# Shaping a nanobody against a protein from plasmid pRGI00936

We start with a 115-residue nanobody sitting against a protein, possibly just one domain, from the uncultured bacterium plasmid pRGI00936. Every structure and binding outcome here is computed, and nothing has been measured.

The target: MYKVSEVAKLVGVSTAAIYKELKRIDNKFITVDNGKKFITEEGFRYFQERYKSKESVRVDDDIVRSLLAQMEEKDRQIAERDKQINQLIEQSKNYQILLKTEQDKMVIVAQEKPKLLSRLFHR

The starting nanobody: EVQLVESGGGLVQAGESLRLSCAASGSTSIPILTGWYRQPPGKQREGVAAIDYRDITTYAESVKGRFAISKANAKNTVYLQMNSLRPEDTAVYYCKVSTFDGAYWGQGTQVTVSS

Predicted starting complex, target first:
């Protein structure tokens, strides 16, 4: 069960606004302990959705900053590896062009100089 | 008497799983953010996973897909399911709960992963 003041703070409204709405809503969202009203888990979810557009609480903690920094570093590393992959792809294309050029030269030589080969084997 | 008690640590072999628990007692304030940190031997403490009051989770890149954080609000307990453990996951694991009244740390639980 949750304090009304903390729910109000998290969802970005006054405590009075929450109490006003508690007079109108289903008992499943409220529990009473020693004469004090508390908000149930279901009530908390109701108020979160009800006031979603007014939510302004920033979750600013060293763990969030640490995890975001790790994500940014991984994105930088992915960009660098993509650059390296593109360089390797380009090198592979250049090698394929050179191989094709050498293959084309061998075909041309075999077609144009068959008499030279014949002389080397009949001497 | 607000205390955080971690449990579930131990010695396991690589590829095995552990589930860490962080149980809060005596707290009446809403947990805004609950997180797991770890301190590997000879290294600085680093964030591992966090879950906020909206149930939004965030993970370190080294543990994404292997670790899962969850919470049971009725029990005031947060869990870290650690699957496919690796020797580099060896560390003392700490939970931290941030509330409007301040931040609270557990004493830590050792996780050791042998190859």
């Amino acid at each position: 069960m949750y304090k009304v003041s903390e729910v109000a703070k998290l969802v970005g409204v006054s405590t009075a606004a929450i109490y006003k709405e508690l007079k109108r809503i289903d008992n499943k969202f409220i529990t009473v302990d020693n004469g004090k009203k508390f908000i149930t888990e279901e009530g908390f979810r109701y108020f979160q959705e009800r006031y979603k557009s007014k939510e302004s609480v920033r979750v600013d903690d060293d763990i969030v900053r640490s995890l975001l920094a790790q994500m940014e570093e991984k994105d930088r590393q992915i960009a660098e590896r993509d650059k390296q992959i593109n360089q390797l792809i380009e090198q592979s294309k250049n090698y394929q062009i050179l191989l094709k050029t050498e293959q084309d030269k061998m075909v041309i030589v075999a077609q144009e100089k068959p008499k030279l080969l014949s002389r080397l084997f009949h001497r | 008497e607000v205390q955080l008690v971690e449990s579930g640590g131990g010695l396991v072999q690589a590829g095995e799983s552990l589930r860490l628990s962080c149980a809060a007692s005596g707290s009446t304030s809403i947990p805004i953010l609950t997180g797991w940190y770890r301190q590997p031997p000879g290294k600085q403490r680093e964030g591992v996973a966090a879950i906020d009051y909206r149930d939004i989770t965030t993970y370190a890149e080294s543990v994404k897909g292997r670790f899962a954080i969850s919470k049971a609000n009725a029990k005031n307990t947060v869990y870290l399911q650690m699957n496919s453990l690796r020797p580099e996951d060896t560390a003392v694991y700490y939970c931290k709960v941030s509330t409007f009244d301040g931040a609270y740390w557990g004493q830590g639980t050792q996780v050791t992963v042998s190859s």

Numbering runs sequentially along each chain, without an antibody scheme. The nanobody's I30 and F100 gather around target E6 and L10, while its Y53 reaches L10, F44 and Q48. Its L33, Y37 and A50 meet target I63, and its K96 pairs with the target's acidic D61 and D62. Every swap is in the nanobody, made on the best design so far and judged against it.

## 1. L33R

With L33R, predicted binding comes out weaker than for the starting design. This CDR1 leucine rests against target V59, D61, I63 and V64, and with arginine no reliable pose emerges. A charge probably suits this mostly greasy patch poorly, even with an aspartate nearby.

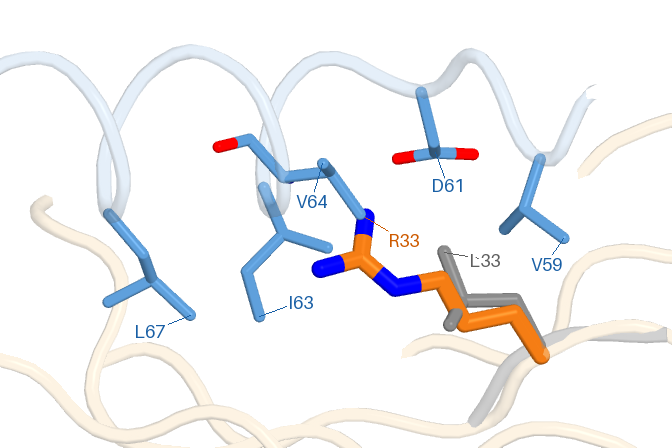
L33R overlaid on the earlier pose near target V59, D61, I63 and V64, with the old side chain gray, the new orange and target residues blue. Here and below, any dashes link polar atoms that lie close in one sampled model; the text follows the consensus of the predictions, so the two can differ.

## 2. L33W and F100K

Basically, L33W with F100K pushes predicted binding sharply downward. The pose becomes uncertain. Tryptophan may crowd the leucine's site, while lysine replaces a CDR3 ring lying on target E6, K9 and L10. Either could be responsible.

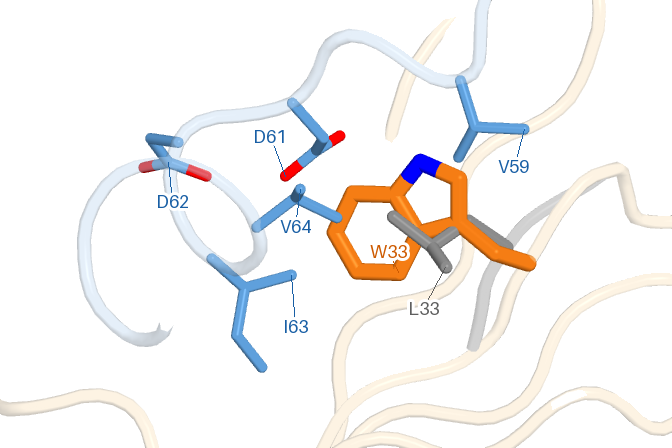
L33W overlaid on the earlier pose near target V59, I63 and V64.

## 3. S98R

Consider S98R, which leaves predicted binding about where it was. In CDR3, a hydrogen bond to target D61 becomes a salt bridge, perhaps merely trading one polar contact for another. We keep the starting design.

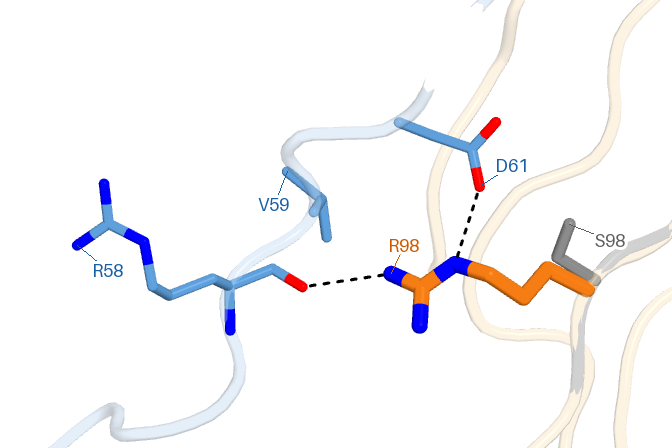
S98R beside target R58, V59 and D61.

## 4. L33D and Y53L

Next is L33D with Y53L, whose predicted binding is far weaker. No dependable pose remains. Aspartate would put like charge near target D61, and leucine lacks the CDR2 ring that meets target L10 and F44. Both are plausible costs.

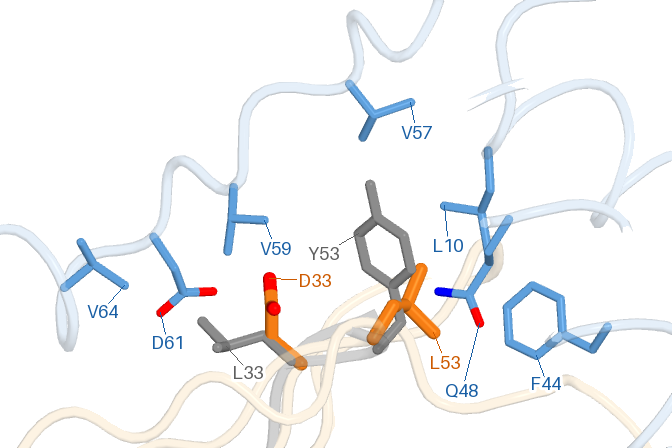
L33D and Y53L overlaid on the earlier pose near target L10, F44, V59 and D61.

## 5. F100N

With the best design so far as the baseline, F100N greatly lowers predicted affinity. This lone swap unsettles the pose, suggesting that small, polar asparagine cannot replace the ring's cover over target L10 and the stems of E6 and K9.

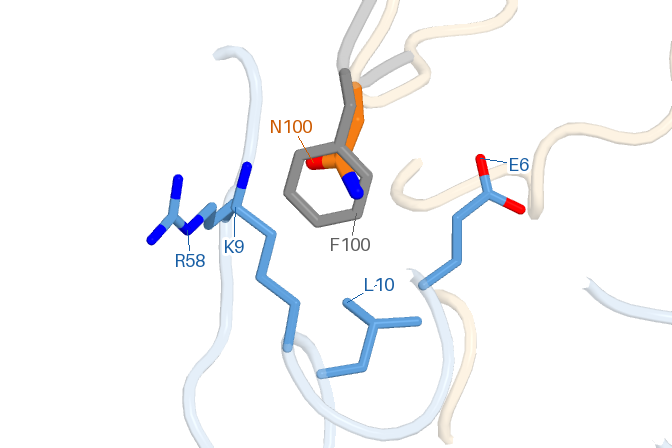
F100N beside target E6, K9 and L10.

## 6. P31Y

After P31Y, the complex is predicted to hold about as before. Neither residue touches the target consistently at this CDR1 position, and losing the contact between nanobody D52 and target V59 has little apparent effect. We leave the swap behind.

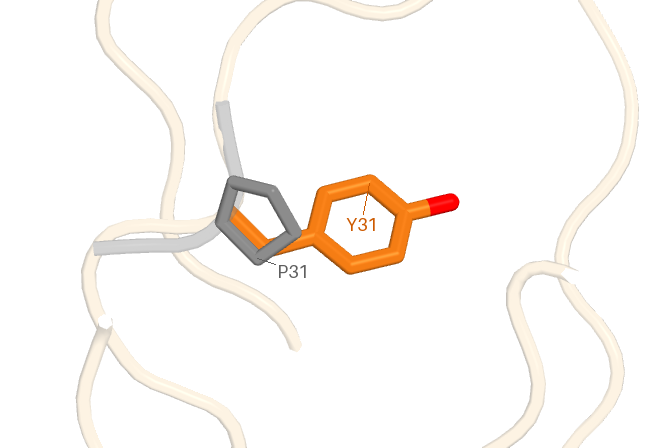
P31Y, with no target residue close enough to draw.

## 7. Y53D

With Y53D, predicted binding comes out weaker. Tyrosine lies against target L10 and F44 and hydrogen-bonds to E55, whereas aspartate yields no trustworthy pose. A short acid probably covers too little greasy surface and may repel that glutamate.

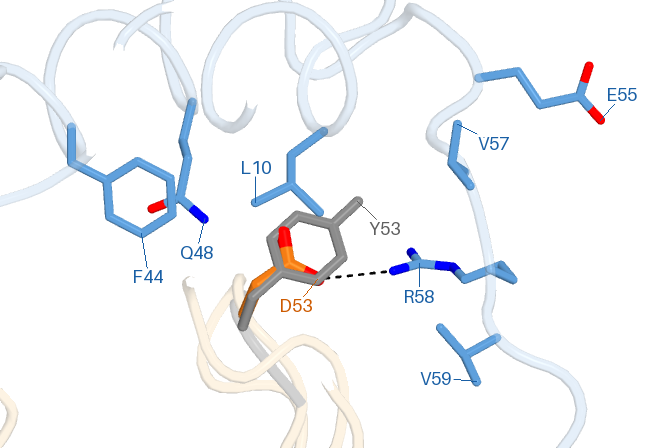
Y53D near target L10, F44, Q48 and E55.

## 8. I30R

Basically, I30R pushes predicted binding far downward. This CDR1 isoleucine nestles among target Y2, E6, V7 and L10, and arginine leaves the pose unresolved. The site seems to want compact hydrocarbon more than a charge partner for E6.

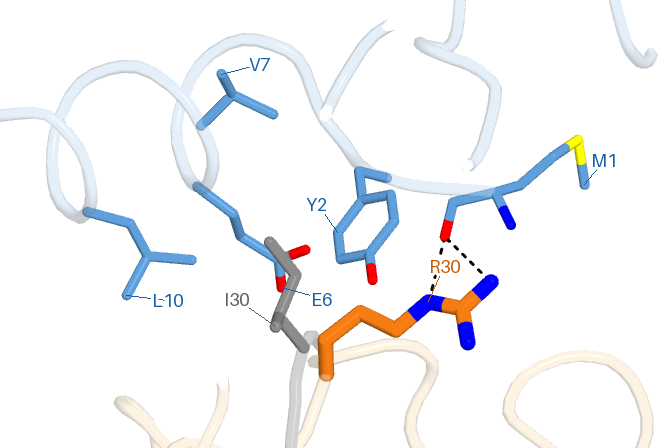
I30R near target Y2, E6, V7 and L10.

## 9. L33W and R54L

Consider L33W with R54L, which worsens predicted binding. Tryptophan again adds bulk at position 33, while leucine removes CDR2's salt bridge to target E55. Without a credible pose, we cannot separate their effects.

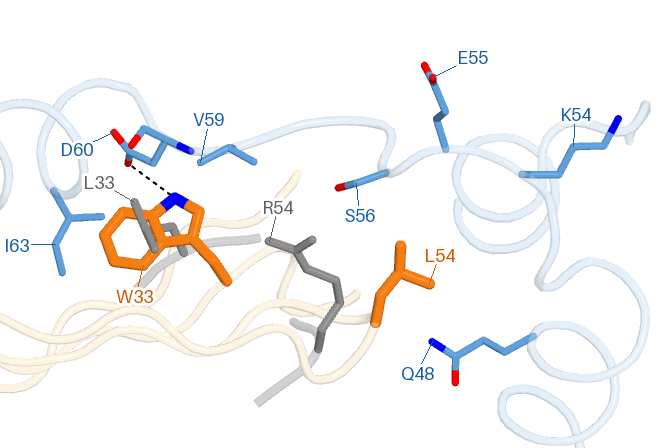
L33W and R54L near target E55, V59 and I63.

## 10. R54G and F100D

Now we assess R54G with F100D, and predicted binding is much weaker. The bridge to target E55 and the ring over target L10 are both removed, and no clear pose survives. Design 5 suggests that losing the ring could suffice.

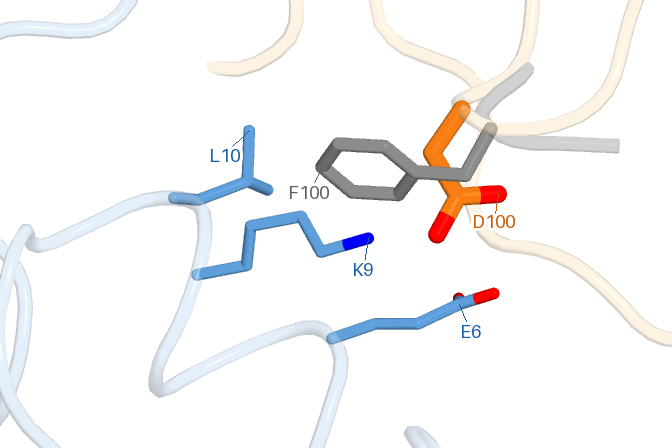
F100D overlaid on the earlier pose near target E6, K9 and L10.

## 11. Y53W

Against the best design so far, Y53W raises predicted affinity. Tryptophan keeps target L10, F44 and the backbone hydrogen bond to Q48, and adds V11, F47 and Y51. The broader ring apparently fills this hydrophobic site well enough to outweigh losing the hydrogen bond to target E55. Nanobody I32 also reaches target L10, though a few contacts elsewhere lapse. We carry W53 forward.

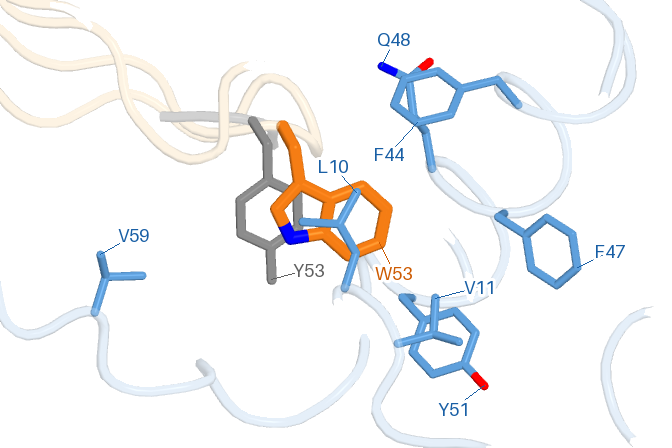
Y53W among target L10, V11, F44, F47, Q48 and Y51.

## 12. W53Y and D55H

Owing to W53Y with D55H, the modelled complex weakens. The restored tyrosine touches only target L10, and histidine loses the aspartate's faint contact with target Q48. That fits a preference for tryptophan, although histidine may contribute.

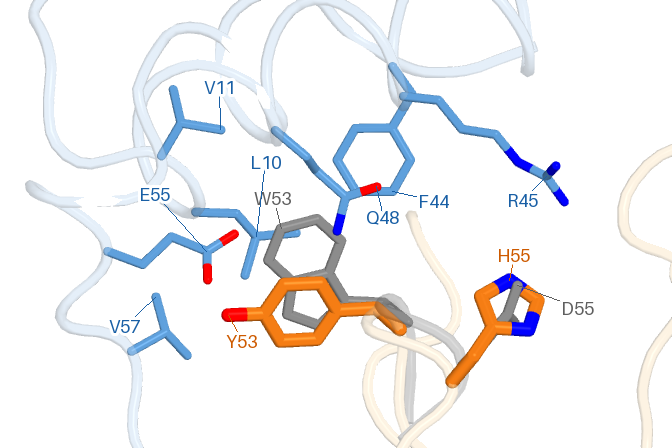
W53Y and D55H near target L10, V11, F44 and Q48.

## 13. Y59V and S98R

With Y59V and S98R, predicted binding comes out stronger. In CDR2, valine only grazes target L67, as tyrosine did. Arginine bridges to target D61 and hydrogen-bonds to the backbone of D60. Elsewhere, nanobody L33 and D52 gain packing while some hydrogen bonds disappear. S98R alone was neutral on the starting design, so neither swap can claim the credit. Both stay.

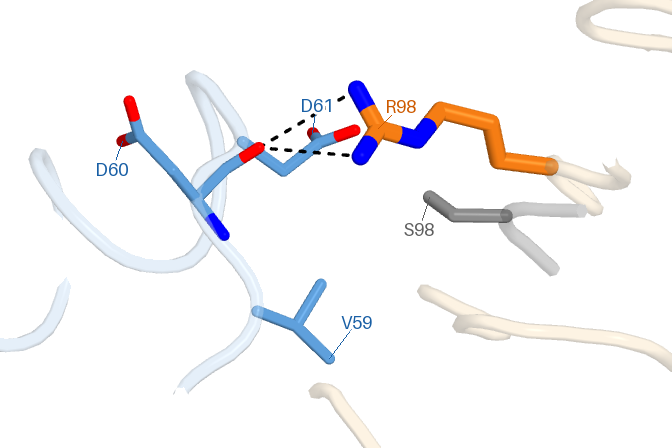
S98R beside target V59, D60 and D61.

## 14. D52F and R54W

Basically, D52F with R54W sends predicted binding steeply downward. In CDR2, the aspartate touches target V59, and the arginine now hydrogen-bonds to the backbone of target Y51 and K52. Two bulky rings leave no convincing pose, perhaps through crowding and lost hydrogen bonds.

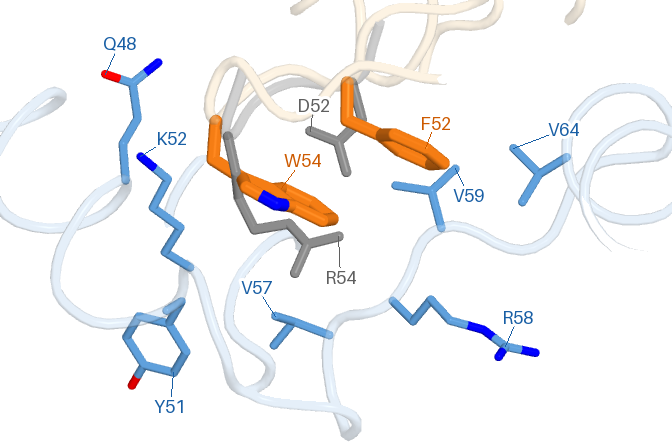
D52F and R54W overlaid on the earlier pose near target Y51, K52 and V59.

## 15. L33F and D52Y

Consider L33F with D52Y, which greatly worsens predicted binding. Both original residues touch target V59, and with the replacements the pose is uncertain. There may be too little room for two rings here.

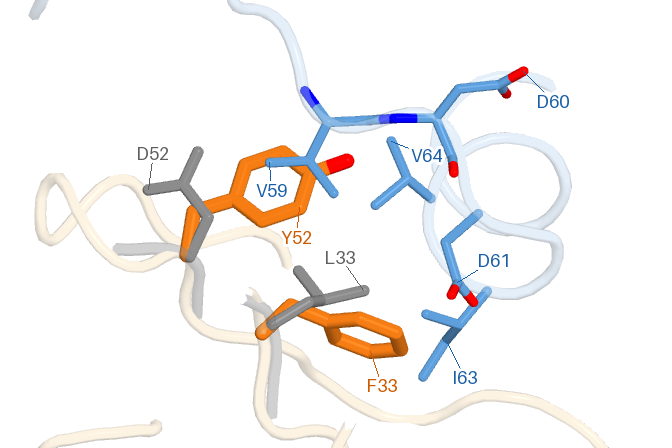
L33F and D52Y overlaid on the earlier pose near target V59, D61 and V64.

## 16. I30L and F100D

Next is I30L with F100D, whose predicted binding is weaker than for the best design so far. Leucine preserves the isoleucine's contacts. Aspartate forms a salt bridge with target K9 but gives up the ring's packing, and nanobody S29 loses its hydrogen bond to target E6. The new charge pair apparently cannot make up the difference.

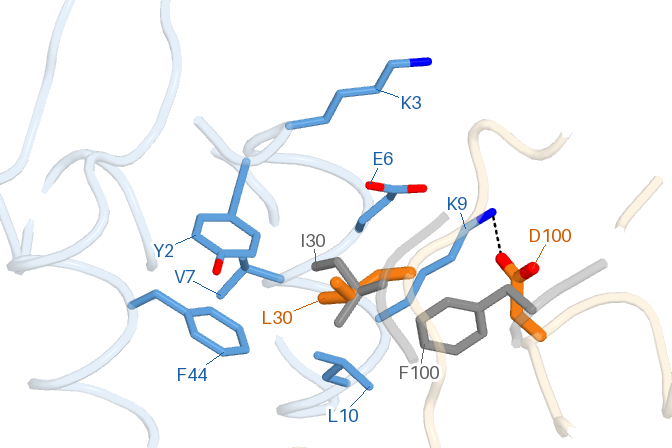
I30L and F100D near target Y2, E6, K9, L10 and F44.

## 17. T58F and K96R

Relative to the best design so far, T58F with K96R raises predicted affinity. In CDR2, threonine touches only target L67, while phenylalanine spans V64, L67 and L68 on that helix. In CDR3, arginine retains the bridge to target D61 but loses D62. Nanobody R54 also gains contacts. Wider hydrophobic cover is a plausible explanation, though neither swap is tested alone. We keep both.

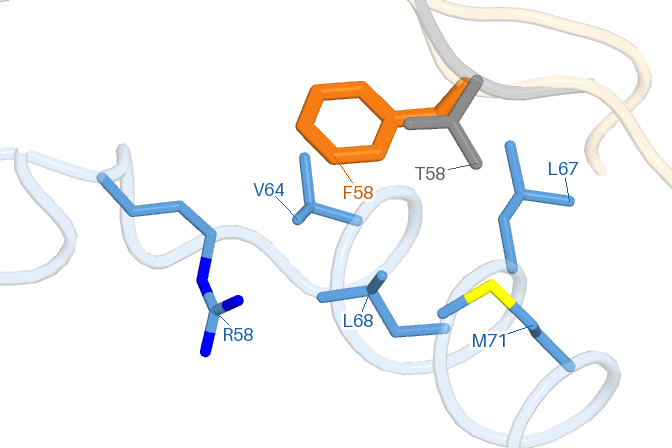
T58F beside target V64, L67, L68 and M71.

## 18. S29N and I30P

Owing to S29N with I30P, the modelled complex weakens greatly. Both CDR1 positions still touch target E6, but both lose their hydrogen bonds to it, and proline has no backbone NH to donate. Nanobody W53 also loses target F44. Fresh contacts from nanobody T28 seemingly fail to compensate.

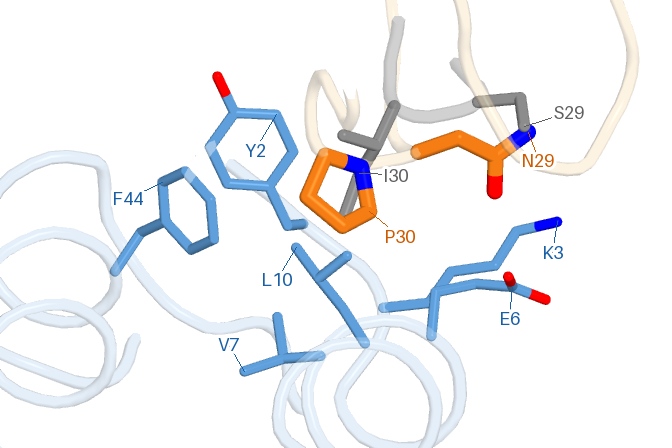
S29N and I30P near target Y2, E6, V7 and L10.

## 19. G35I and R98N

With G35I and R98N, predicted binding comes out far weaker. The CDR1 glycine skims target I63, and the arginine holds target D60 and D61, but neither replacement makes a lasting contact. The pose shifts, and nanobody L33 and Y37 lose packing. Added bulk, the missing charge or both could be the cause.

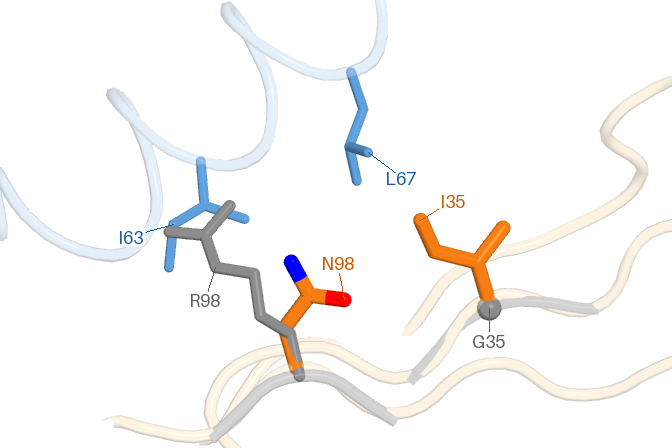
G35I and R98N near target I63 and L67, with the old nanobody overlaid on the new pose.

## What this target wants

The best overall is design 17, carrying Y53W, T58F, Y59V, K96R and S98R. Its predicted binding is far better than the start's, with moderate confidence in the interface.

Its sequence: EVQLVESGGGLVQAGESLRLSCAASGSTSIPILTGWYRQPPGKQREGVAAIDWRDITFVAESVKGRFAISKANAKNTVYLQMNSLRPEDTAVYYCRVRTFDGAYWGQGTQVTVSS

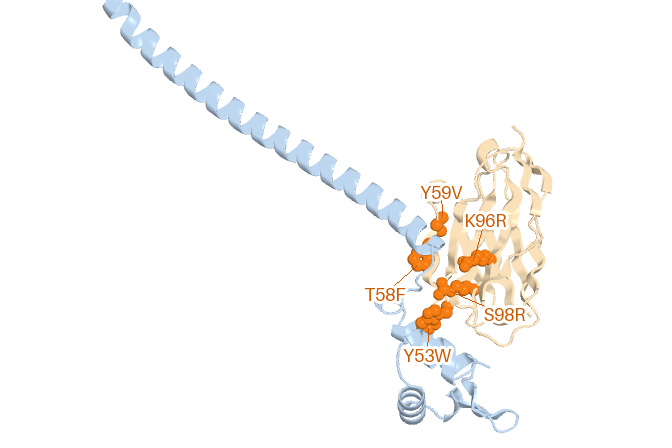
The final complex, with the target pale blue, the nanobody pale orange and the changed side chains as orange spheres.

The predictions favor hydrophobic cover around target L10: a compact aliphatic residue at nanobody position 30, tryptophan at 53 and phenylalanine at 100. Along target V59 to L68, they favor leucine at 33 and, with less direct evidence, phenylalanine at 58.

Polar contacts frame that packing. The favored design has S29 and the backbone of I30 bonding to target E6, R54 bonding to the target backbone around K52, and arginines at 96 and 98 meeting target D61.

The predictions argue against putting charged or small polar residues at 30, 33, 53 or 100, even with an opposite charge nearby. On the evidence of paired swaps only, they also discourage rings at 33 and 52, proline at 30, bulk at 35 and giving up arginine at 54 or 98.